Antibody replacements at a helical face of ZapA

An arginine flanked by acidic residues sits on a helix of the target, the cell division protein ZapA from Acidobacteriota. An antibody Fv is modelled against this helix and the neighbouring strands. All structures and outcomes here are computed predictions, and none comes from an experiment.

Target sequence: MGARSTTTAVEIFGSVYYVRGSDNDGDSLRELASVVDSKMREVAAQVATVDTAKLAVLTALNLADELSRCQKIQEGERDKVREKVRQLTQELQQALRD

Starting antibody: VH: EVQLVESGGGLVQPGGSLRLSCAASGFTFSNNPMSWVRQAPGKGLEWVSVIFSSGTTNYADSVKGRFTISRHNSKNTLYLQMNSLRAEDTAVYYCARDPTYRGVWGQGTTVTVSS VL: DIVMTQSPSFLSASVGDRVTITCRASQGINHGLAWYQQKPGKAPKLLIYAASLLQSGVPSRFSGSGSGTEFTLTISSLQPEDFATYYCQQTFYTPPYTFGQGTKLEIK

Co-folded model of the target and the binder:
Amino acid sequence: MGARSTTTAVEIFGSVYYVRGSDNDGDSLRELASVVDSKMREVAAQVATVDTAKLAVLTALNLADELSRCQKIQEGERDKVREKVRQLTQELQQALRD
Amino acid sequence: EVQLVESGGGLVQPGGSLRLSCAASGFTFSNNPMSWVRQAPGKGLEWVSVIFSSGTTNYADSVKGRFTISRHNSKNTLYLQMNSLRAEDTAVYYCARDPTYRGVWGQGTTVTVSS
Amino acid sequence: DIVMTQSPSFLSASVGDRVTITCRASQGINHGLAWYQQKPGKAPKLLIYAASLLQSGVPSRFSGSGSGTEFTLTISSLQPEDFATYYCQQTFYTPPYTFGQGTKLEIK
Repeated sequence: MGARSTTTAVEIFGSVYYVRGSDNDGDSLRELASVVDSKMREVAAQVATVDTAKLAVLTALNLADELSRCQKIQEGERDKVREKVRQLTQELQQALRD
Repeated sequence: EVQLVESGGGLVQPGGSLRLSCAASGFTFSNNPMSWVRQAPGKGLEWVSVIFSSGTTNYADSVKGRFTISRHNSKNTLYLQMNSLRAEDTAVYYCARDPTYRGVWGQGTTVTVSS
Repeated sequence: DIVMTQSPSFLSASVGDRVTITCRASQGINHGLAWYQQKPGKAPKLLIYAASLLQSGVPSRFSGSGSGTEFTLTISSLQPEDFATYYCQQTFYTPPYTFGQGTKLEIK
């Protein structure tokens, strides 16, 4: 039989949602929901709309932008590690020559 | 363990300035809205200010223009700069994490504004 | 600003009693309400968030209900350590995130 699922109650922008996940996901889901909630409240503080759907879309765009920036930073860190490995390999090869 | 520790309270004359700090540990500080809440002697809780993860701020009308909330995410520290202090600002000031999940409060730091 | 009104302001009860405290918001706040317990000389402690969700480590005798403008905190069987002051806070839309005036729960 497959993995068990559980239902975790989370609060986002004044509403409670019931989200299915594995037994071990409860705290993780609540932390993620609190991030979404706080971003929605932040966007709502900046704009004059009470349209929850518009606020959710704007929040999703902000989170997607943050994700895109995070992915670019990670690619840069990988490139730095690759260059250091290449540099050390070159130095070792030179030290081993007669 | 989630901890918030306030500091910087003291005795100050009316018109003076004071800067409060709140050191945070045990959670991802940069993802969380942070608030200051105060309690005057023998009185209830009064929300003072919030700062969101991006740096967006809001203030209670009673402190707007005099107090500035700020955060330094790499130091896990929240600040409240208080200028033009008045007797009615006398209170215990609490640093608090947003209550939507694992809301936690510091022990408070006392500000006394008196001639 | 959203005004939060608690009732009663003072409540006297015995160990084992069922206790109910109410909080009314001046406009709709959906489920955006938190309940706190504060003992003398101590910082407030979060009990309930999102009107009905129990904070980790809080005894199950505490429960919250309501939505919109009317909310209740219930203690199903009062214990000696529950004598304290209780506050509600609206946490819904934008600031200010106002508190109720408090309810002091005393031993009878």

Numbering is sequential along each chain. H: and L: mark the antibody's heavy and light chains, while unprefixed residues, such as that arginine, Arg41, belong to ZapA. Each design is made from the current lead, initially the starting antibody.

1. With H:Phe52 to Leu, L:Tyr93 to Arg, L:Thr94 to Val and L:Tyr97 to Arg, does the antibody lose or gain predicted affinity? It loses a great deal. In the lead, H:Phe52 lies against Arg41 and Glu42, L:Tyr93 touches Phe13 and Val50, and L:Tyr97 hydrogen-bonds to Arg41. The design has no reliable pose, but trading rings for positive charges near Arg41 is plausibly unfavourable.

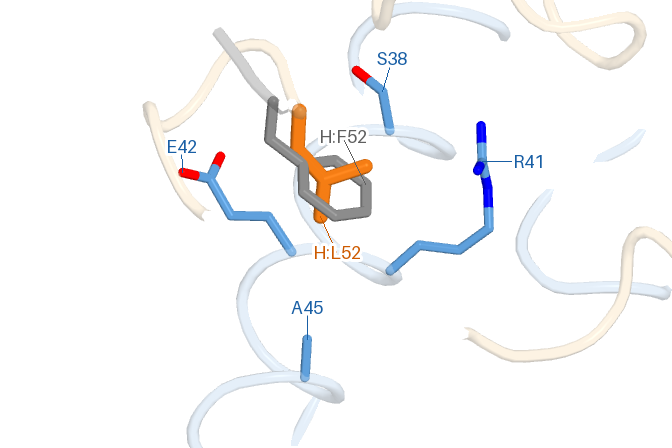
H:Phe52 to Leu is overlaid on the lead's pose, with the old side chain gray, the new one orange, and target residues Ser38, Arg41, Glu42 and Ala45 blue. In every panel, a dashed line is a polar contact in that particular model; only those that persist from model to model count as bonds in the text.

2. Would H:Tyr101 to Leu with L:Thr94 to Asn count as affinity maturation? No, predicted affinity erodes. H:Tyr101 rests on Arg30 and Glu31 and hydrogen-bonds to Asp27, which leucine's side chain cannot do. L:Thr94 meets Ala44 and Ala45, which may suit polar asparagine less. The new contacts are uncertain.

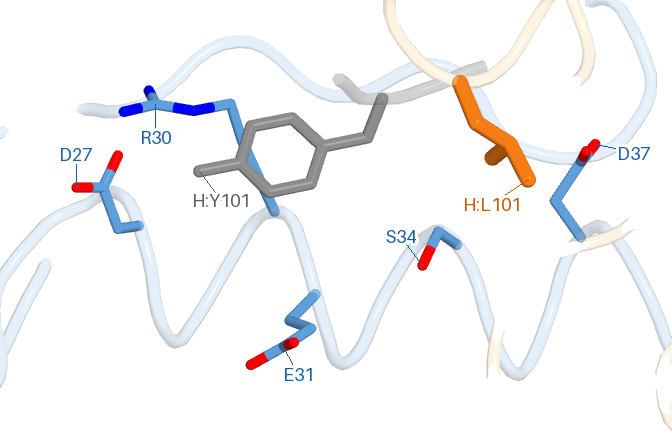
H:Tyr101 to Leu is shown near Asp27, Arg30 and Glu31.

3. Would L:Thr91 to Asp with L:Tyr97 to Val be a gain or a loss for binding? A large predicted loss. Aspartate could in principle pair with Arg41, which L:Thr91 only grazes, but valine cannot keep the tyrosine's hydrogen bond to it. No dependable complex emerges to separate these effects.

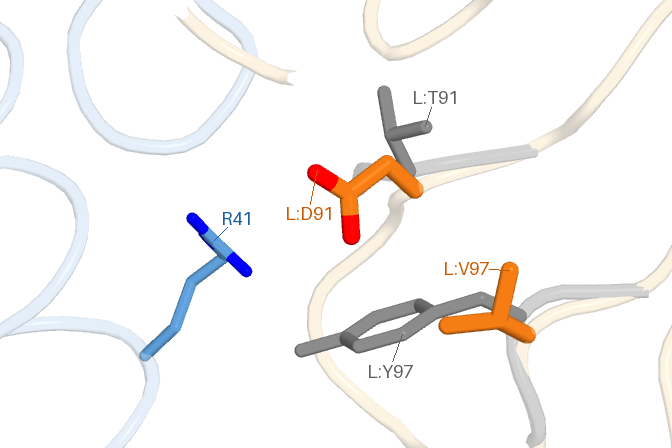
L:Thr91 to Asp and L:Tyr97 to Val are overlaid on the lead's pose beside Arg41.

4. True or false: H:Ser53 to Ala, H:Gly55 to Asn, H:Asp98 to Asn and L:Gly32 to Asp together loosen binding? True, predicted binding is far weaker. The replacements remove the hydroxyl that bonds to Lys39 and the charge that pairs with Arg41. Enlarging glycines close to the target may also cause crowding, though the pose is unresolved.

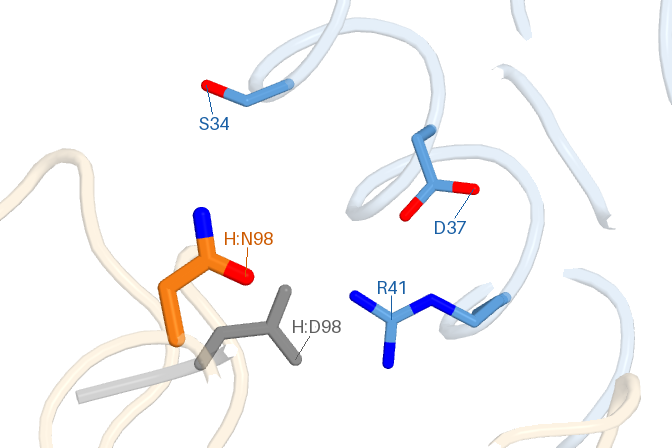
H:Asp98 to Asn is overlaid on the lead's pose near Ser34, Asp37 and Arg41.

5. Would H:Pro33 to Thr, H:Phe52 to Pro, H:Tyr101 to Asp and L:Tyr97 to Phe disrupt binding? Yes, severe disruption is predicted. The original residues line the helix from Asp27 to Glu42, with H:Pro33 against Ser38. Lost aromatic packing and the missing hydroxyl at Arg41 may both contribute, but the design cannot be placed reliably.

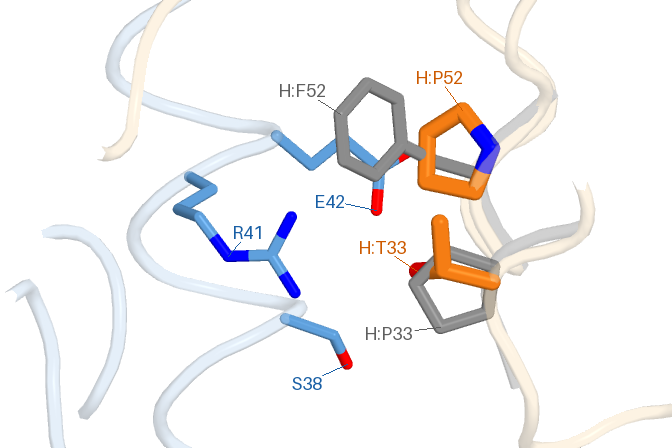
H:Phe52 to Pro and H:Pro33 to Thr are overlaid on the lead's pose near Ser38, Arg41 and Glu42.

6. Assume H:Asn31 to Leu, H:Thr56 to Gly, H:Asp98 to Pro and L:Ser52 to Glu are introduced. Is binding predicted to drop? No, it stays about level, and the starting antibody remains the lead. Leucine keeps the Val35 contact, while glycine gives up hydrogen bonds to Glu42 and Gln46. Proline loses the Arg41 salt bridge but removes a negative charge near Asp37. That relief, with new bonds from H:Thr100 to Ser34 and the L:Thr91 backbone to Arg41, may balance the losses.

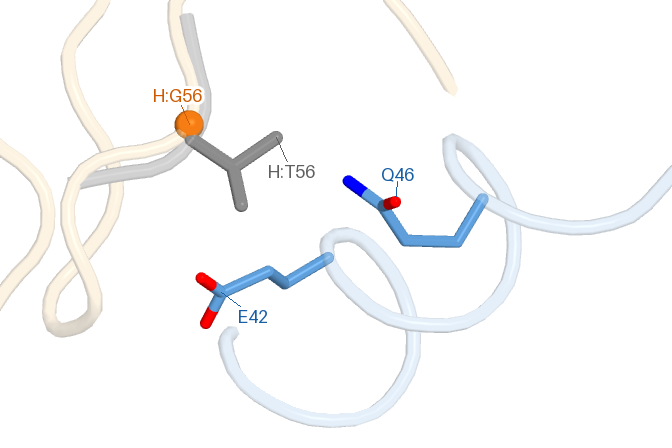
H:Thr56 to Gly is shown beside Glu42 and Gln46.

7. With H:Phe52 to Tyr, H:Pro99 to Thr, L:Thr91 to Tyr and L:Thr94 to Pro, is predicted affinity lost or gained? It is gained, and this design becomes the current lead. H:Tyr52 preserves the packing against Arg41 and Glu42. Where threonine made little contact, L:Tyr91 lies against Glu11 and hydrogen-bonds to it, while its backbone bonds to Arg41. Bridging strand and helix may outweigh losing the H:Asp98 salt bridge and the L:Thr94 packing, although no replacement is tested alone.

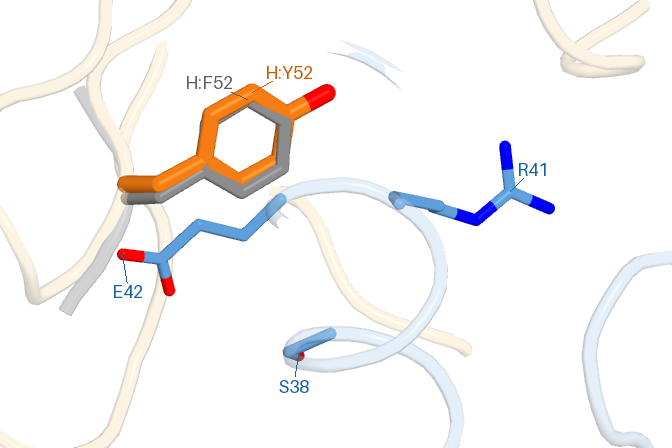
H:Phe52 to Tyr is shown with Ser38, Arg41 and Glu42.

8. Would H:Tyr52 to Lys, H:Arg102 to Tyr, L:Tyr49 to Phe and L:Tyr91 to Gly mature affinity? No, predicted affinity erodes sharply. Glycine has no side chain to reach Glu11, and lysine puts a positive charge where a ring met Arg41. Without a trustworthy pose, both explanations remain inferences.

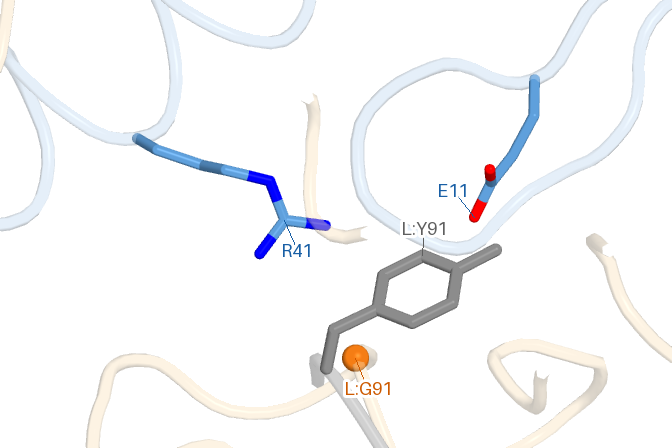
L:Tyr91 to Gly is overlaid on the lead's pose near Glu11 and Arg41.

9. Is H:Thr56 to Asn with H:Tyr101 to Trp a gain or a loss? A loss in predicted binding. Tryptophan keeps the Arg30 and Ser34 contacts, adds Glu31 and bonds to the Arg30 backbone. However, asparagine touches Gln46 without threonine's hydrogen bond, and L:Tyr93 loses its Arg41 packing and its bond to Ala45. Richer contacts at one position need not improve the whole.

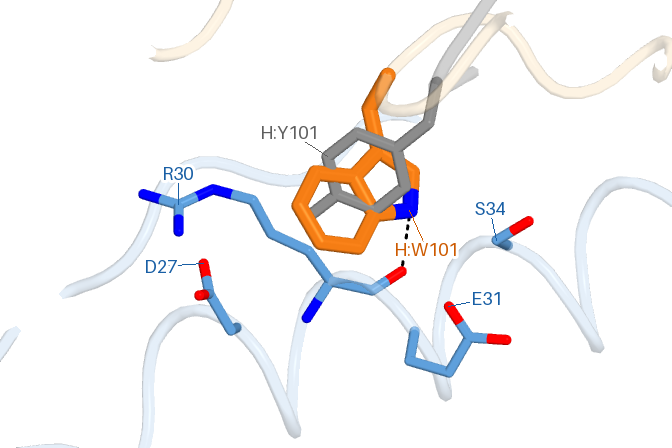
H:Tyr101 to Trp is shown among Asp27, Arg30, Glu31 and Ser34.

10. True or false: a design with H:Thr100 to Leu, H:Tyr101 to Gln, L:Asn30 to Tyr and L:Tyr91 to Ala binds less tightly than the current lead? True, according to the prediction. H:Leu100 only brushes Glu11 and Asp37, and H:Gln101 only brushes Arg30 and Ser34, where their predecessors packed. L:Tyr30 trades a Gly14 hydrogen bond for packing, and L:Ala91 disengages. The thinner interface probably explains the decline.

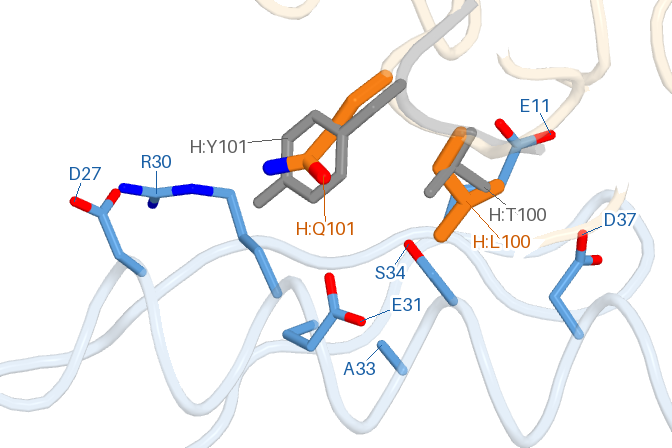
H:Tyr101 to Gln and H:Thr100 to Leu are shown near Glu11, Arg30, Ser34 and Asp37.

11. Would H:Asn31 to Leu, H:Asn32 to Leu, H:Asn58 to Phe and H:Tyr101 to Trp disrupt binding? No, they enhance predicted binding, and all are carried forward. Largely idle asparagines give way to nonpolar contacts: H:Leu31 on Val35, H:Leu32 on Ser34 and Val35, and H:Phe58 on Ala45. H:Trp101 spreads over Asp27, Arg30 and Glu31. Since tryptophan also appears in design 9, covering the helix's hydrophobic patches seems the likelier source of the gain.

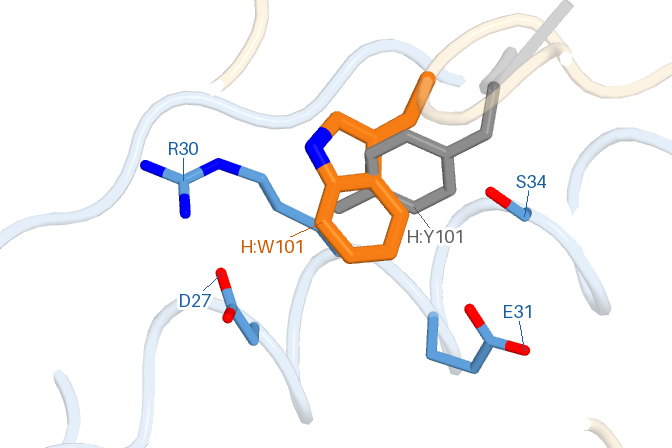
H:Tyr101 to Trp is shown beside Asp27, Arg30, Glu31 and Ser34.

12. Suppose H:Ser54 to Leu, L:Leu53 to Met, L:Tyr93 to Thr and L:Tyr97 to Ser are introduced. Is binding predicted to drop? Yes, it drops. H:Leu54 retains a backbone bond to Glu42, but the replaced light-chain positions let go of Ala9, Val16, Phe13, Arg41, Ala44 and Ala45. Threonine and serine are probably too short to stand in for the tyrosines.

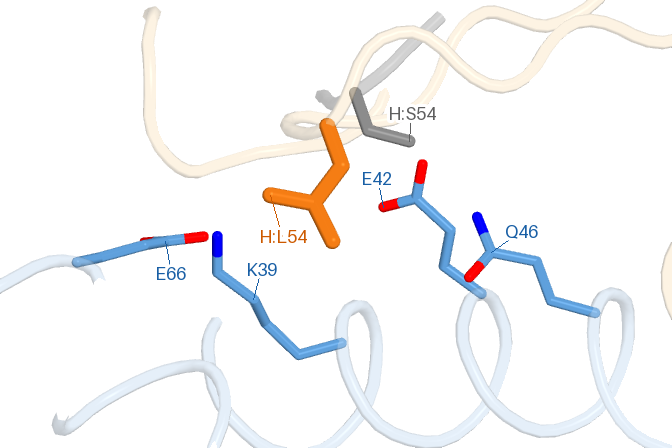
H:Ser54 to Leu is shown with Lys39, Glu42, Gln46 and Glu66.

13. Does a design with H:Phe27 to Tyr and H:Ser54 to Gly lose or gain predicted affinity? It gains, and becomes the current lead. Either ring at H:27 merely skims Glu31. H:Gly54 keeps its backbone bond to Glu42, and although the serine bonds from H:53 and H:54 to that glutamate disappear, H:Gly55 and H:Thr56 now bond to it. Glycine may let the loop curl around the carboxylate, though the paired replacement could contribute.

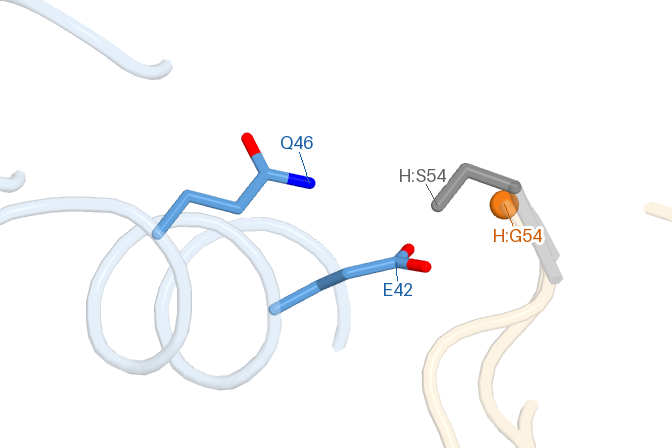
H:Ser54 to Gly is shown beside Glu42 and Gln46.

14. Would H:Leu32 to Ile, H:Tyr52 to Leu, H:Ser53 to Arg and H:Thr99 to Asp be affinity-maturing? No, they erode predicted affinity. Isoleucine loses Val35, leucine forfeits the ring's packing on Ser38, Arg41 and Glu42, and the loop's backbone bonds to Glu42 vanish. H:Arg53 gains a salt bridge to Glu66 but approaches Lys39, while H:Asp99 approaches Glu31, so like-charge repulsion may add to the cost.

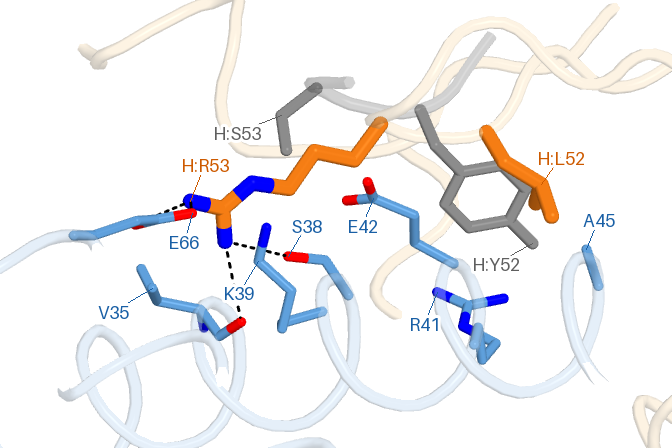
H:Ser53 to Arg and H:Tyr52 to Leu are shown near Ser38, Lys39, Arg41, Glu42 and Glu66.

15. Would H:Pro33 to Ala with L:Pro95 to Arg be a gain or a loss? A large loss in predicted binding. Alanine exchanges packing on Ser38 for a backbone hydrogen bond, and arginine newly reaches Ala45, while H:Tyr52 loses Ser38 and L:Tyr93 loses Phe13. These shifts hardly explain so steep a fall. The prolines may hold their loops in shape.

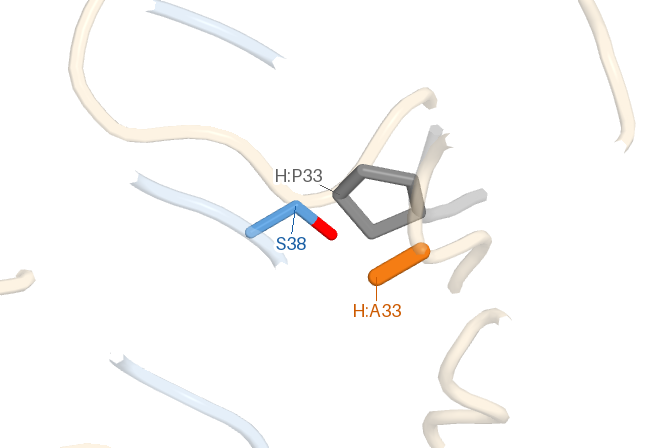
H:Pro33 to Ala is shown beside Ser38.

16. True or false: H:Ser53 to Pro with L:Pro95 to Arg weakens binding? True, and the predicted fall is steep. The Lys39 hydrogen bond goes, L:Arg95 finds no lasting partner, and L:Tyr93 loses its packing on Phe13, Arg41 and Ala44. The replacement shared with design 15 suggests that L:Pro95 supports its loop without touching ZapA, but neither design isolates it.

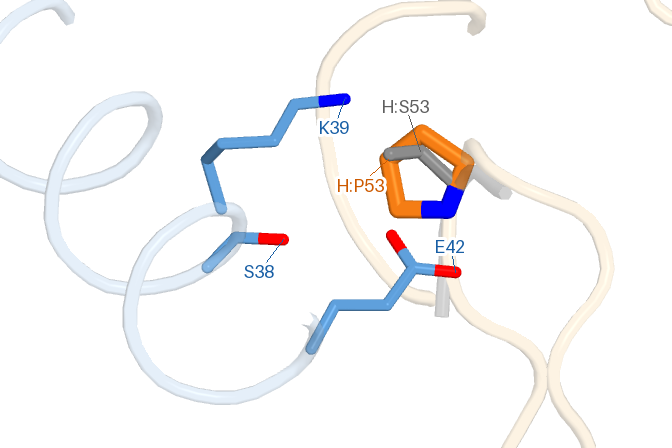
H:Ser53 to Pro is shown with Ser38, Lys39 and Glu42.

17. Would H:Tyr52 to Arg, H:Gly54 to Ser, L:Tyr49 to Trp and L:Tyr93 to Phe disrupt binding? Yes, modelled binding suffers badly. H:Arg52 holds only Glu42, the loop's backbone bonds to that residue are lost, and L:Phe93 lacks tyrosine's Phe13 contact and its bond to the Ala45 backbone. New packing by L:Trp49 along Ala9, Val10 and Glu11 apparently cannot compensate.

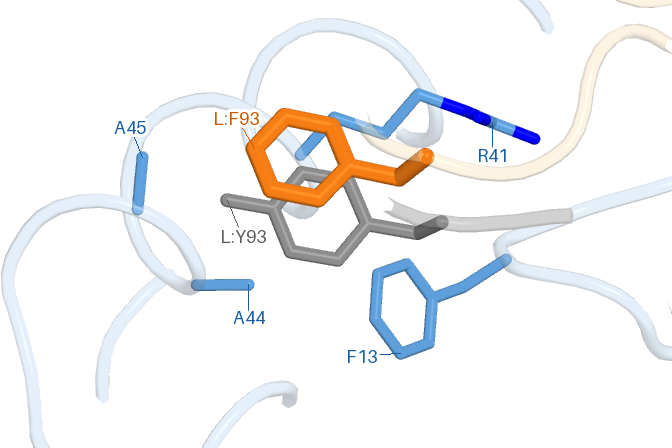
L:Tyr93 to Phe is shown among Phe13, Arg41, Ala44 and Ala45.

18. Assume L:Gly32 to Ala, L:Tyr49 to Thr, L:Tyr91 to Asn and L:Tyr93 to Arg are introduced. Is binding predicted to drop? Yes, it is expected to fall. L:32 and L:49 make little contact before or after. L:Asn91 keeps the backbone bond to Arg41 but loses Glu11, and L:Arg93 keeps Phe13 but leaves the helix. Each tyrosine seems useful for spanning separate parts of the site.

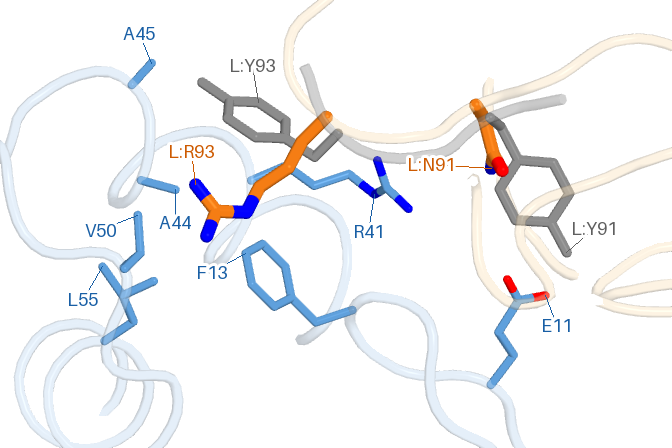
L:Tyr93 to Arg and L:Tyr91 to Asn are shown near Glu11, Phe13, Arg41, Ala44 and Ala45.

Design 13 is the best overall. Its predicted binding is far better than the starting antibody's, and its interface is modelled with moderate confidence.

Final antibody: VH: EVQLVESGGGLVQPGGSLRLSCAASGYTFSLLPMSWVRQAPGKGLEWVSVIYSGGTTFYADSVKGRFTISRHNSKNTLYLQMNSLRAEDTAVYYCARDTTWRGVWGQGTTVTVSS VL: DIVMTQSPSFLSASVGDRVTITCRASQGINHGLAWYQQKPGKAPKLLIYAASLLQSGVPSRFSGSGSGTEFTLTISSLQPEDFATYYCQQYFYPPPYTFGQGTKLEIK

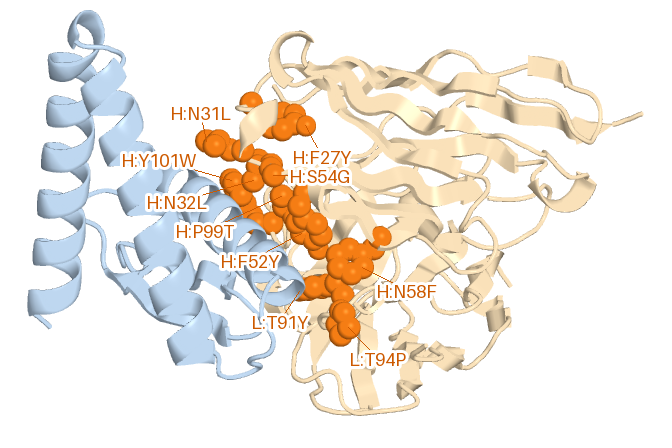
The whole complex shows ZapA in pale blue and the antibody in pale orange, with side chains that differ from the start as orange spheres.

Because the replacements come in groups, the preferences at single positions are inferred. The predictions favor tyrosines around Arg41 at H:52, L:91, L:93 and L:97, with L:91 also reaching Glu11. They favor leucines at H:31 and H:32 over Val35, phenylalanine at H:58 over Ala45, and a large aromatic side chain at H:101 against Arg30. Serine at H:53 suits Lys39, and glycine at H:54 suits a loop that offers its backbone to Glu42. They disfavor replacing the interface rings with small or charged side chains, adding positive charge near Arg41 or Lys39, and removing H:Pro33 or L:Pro95.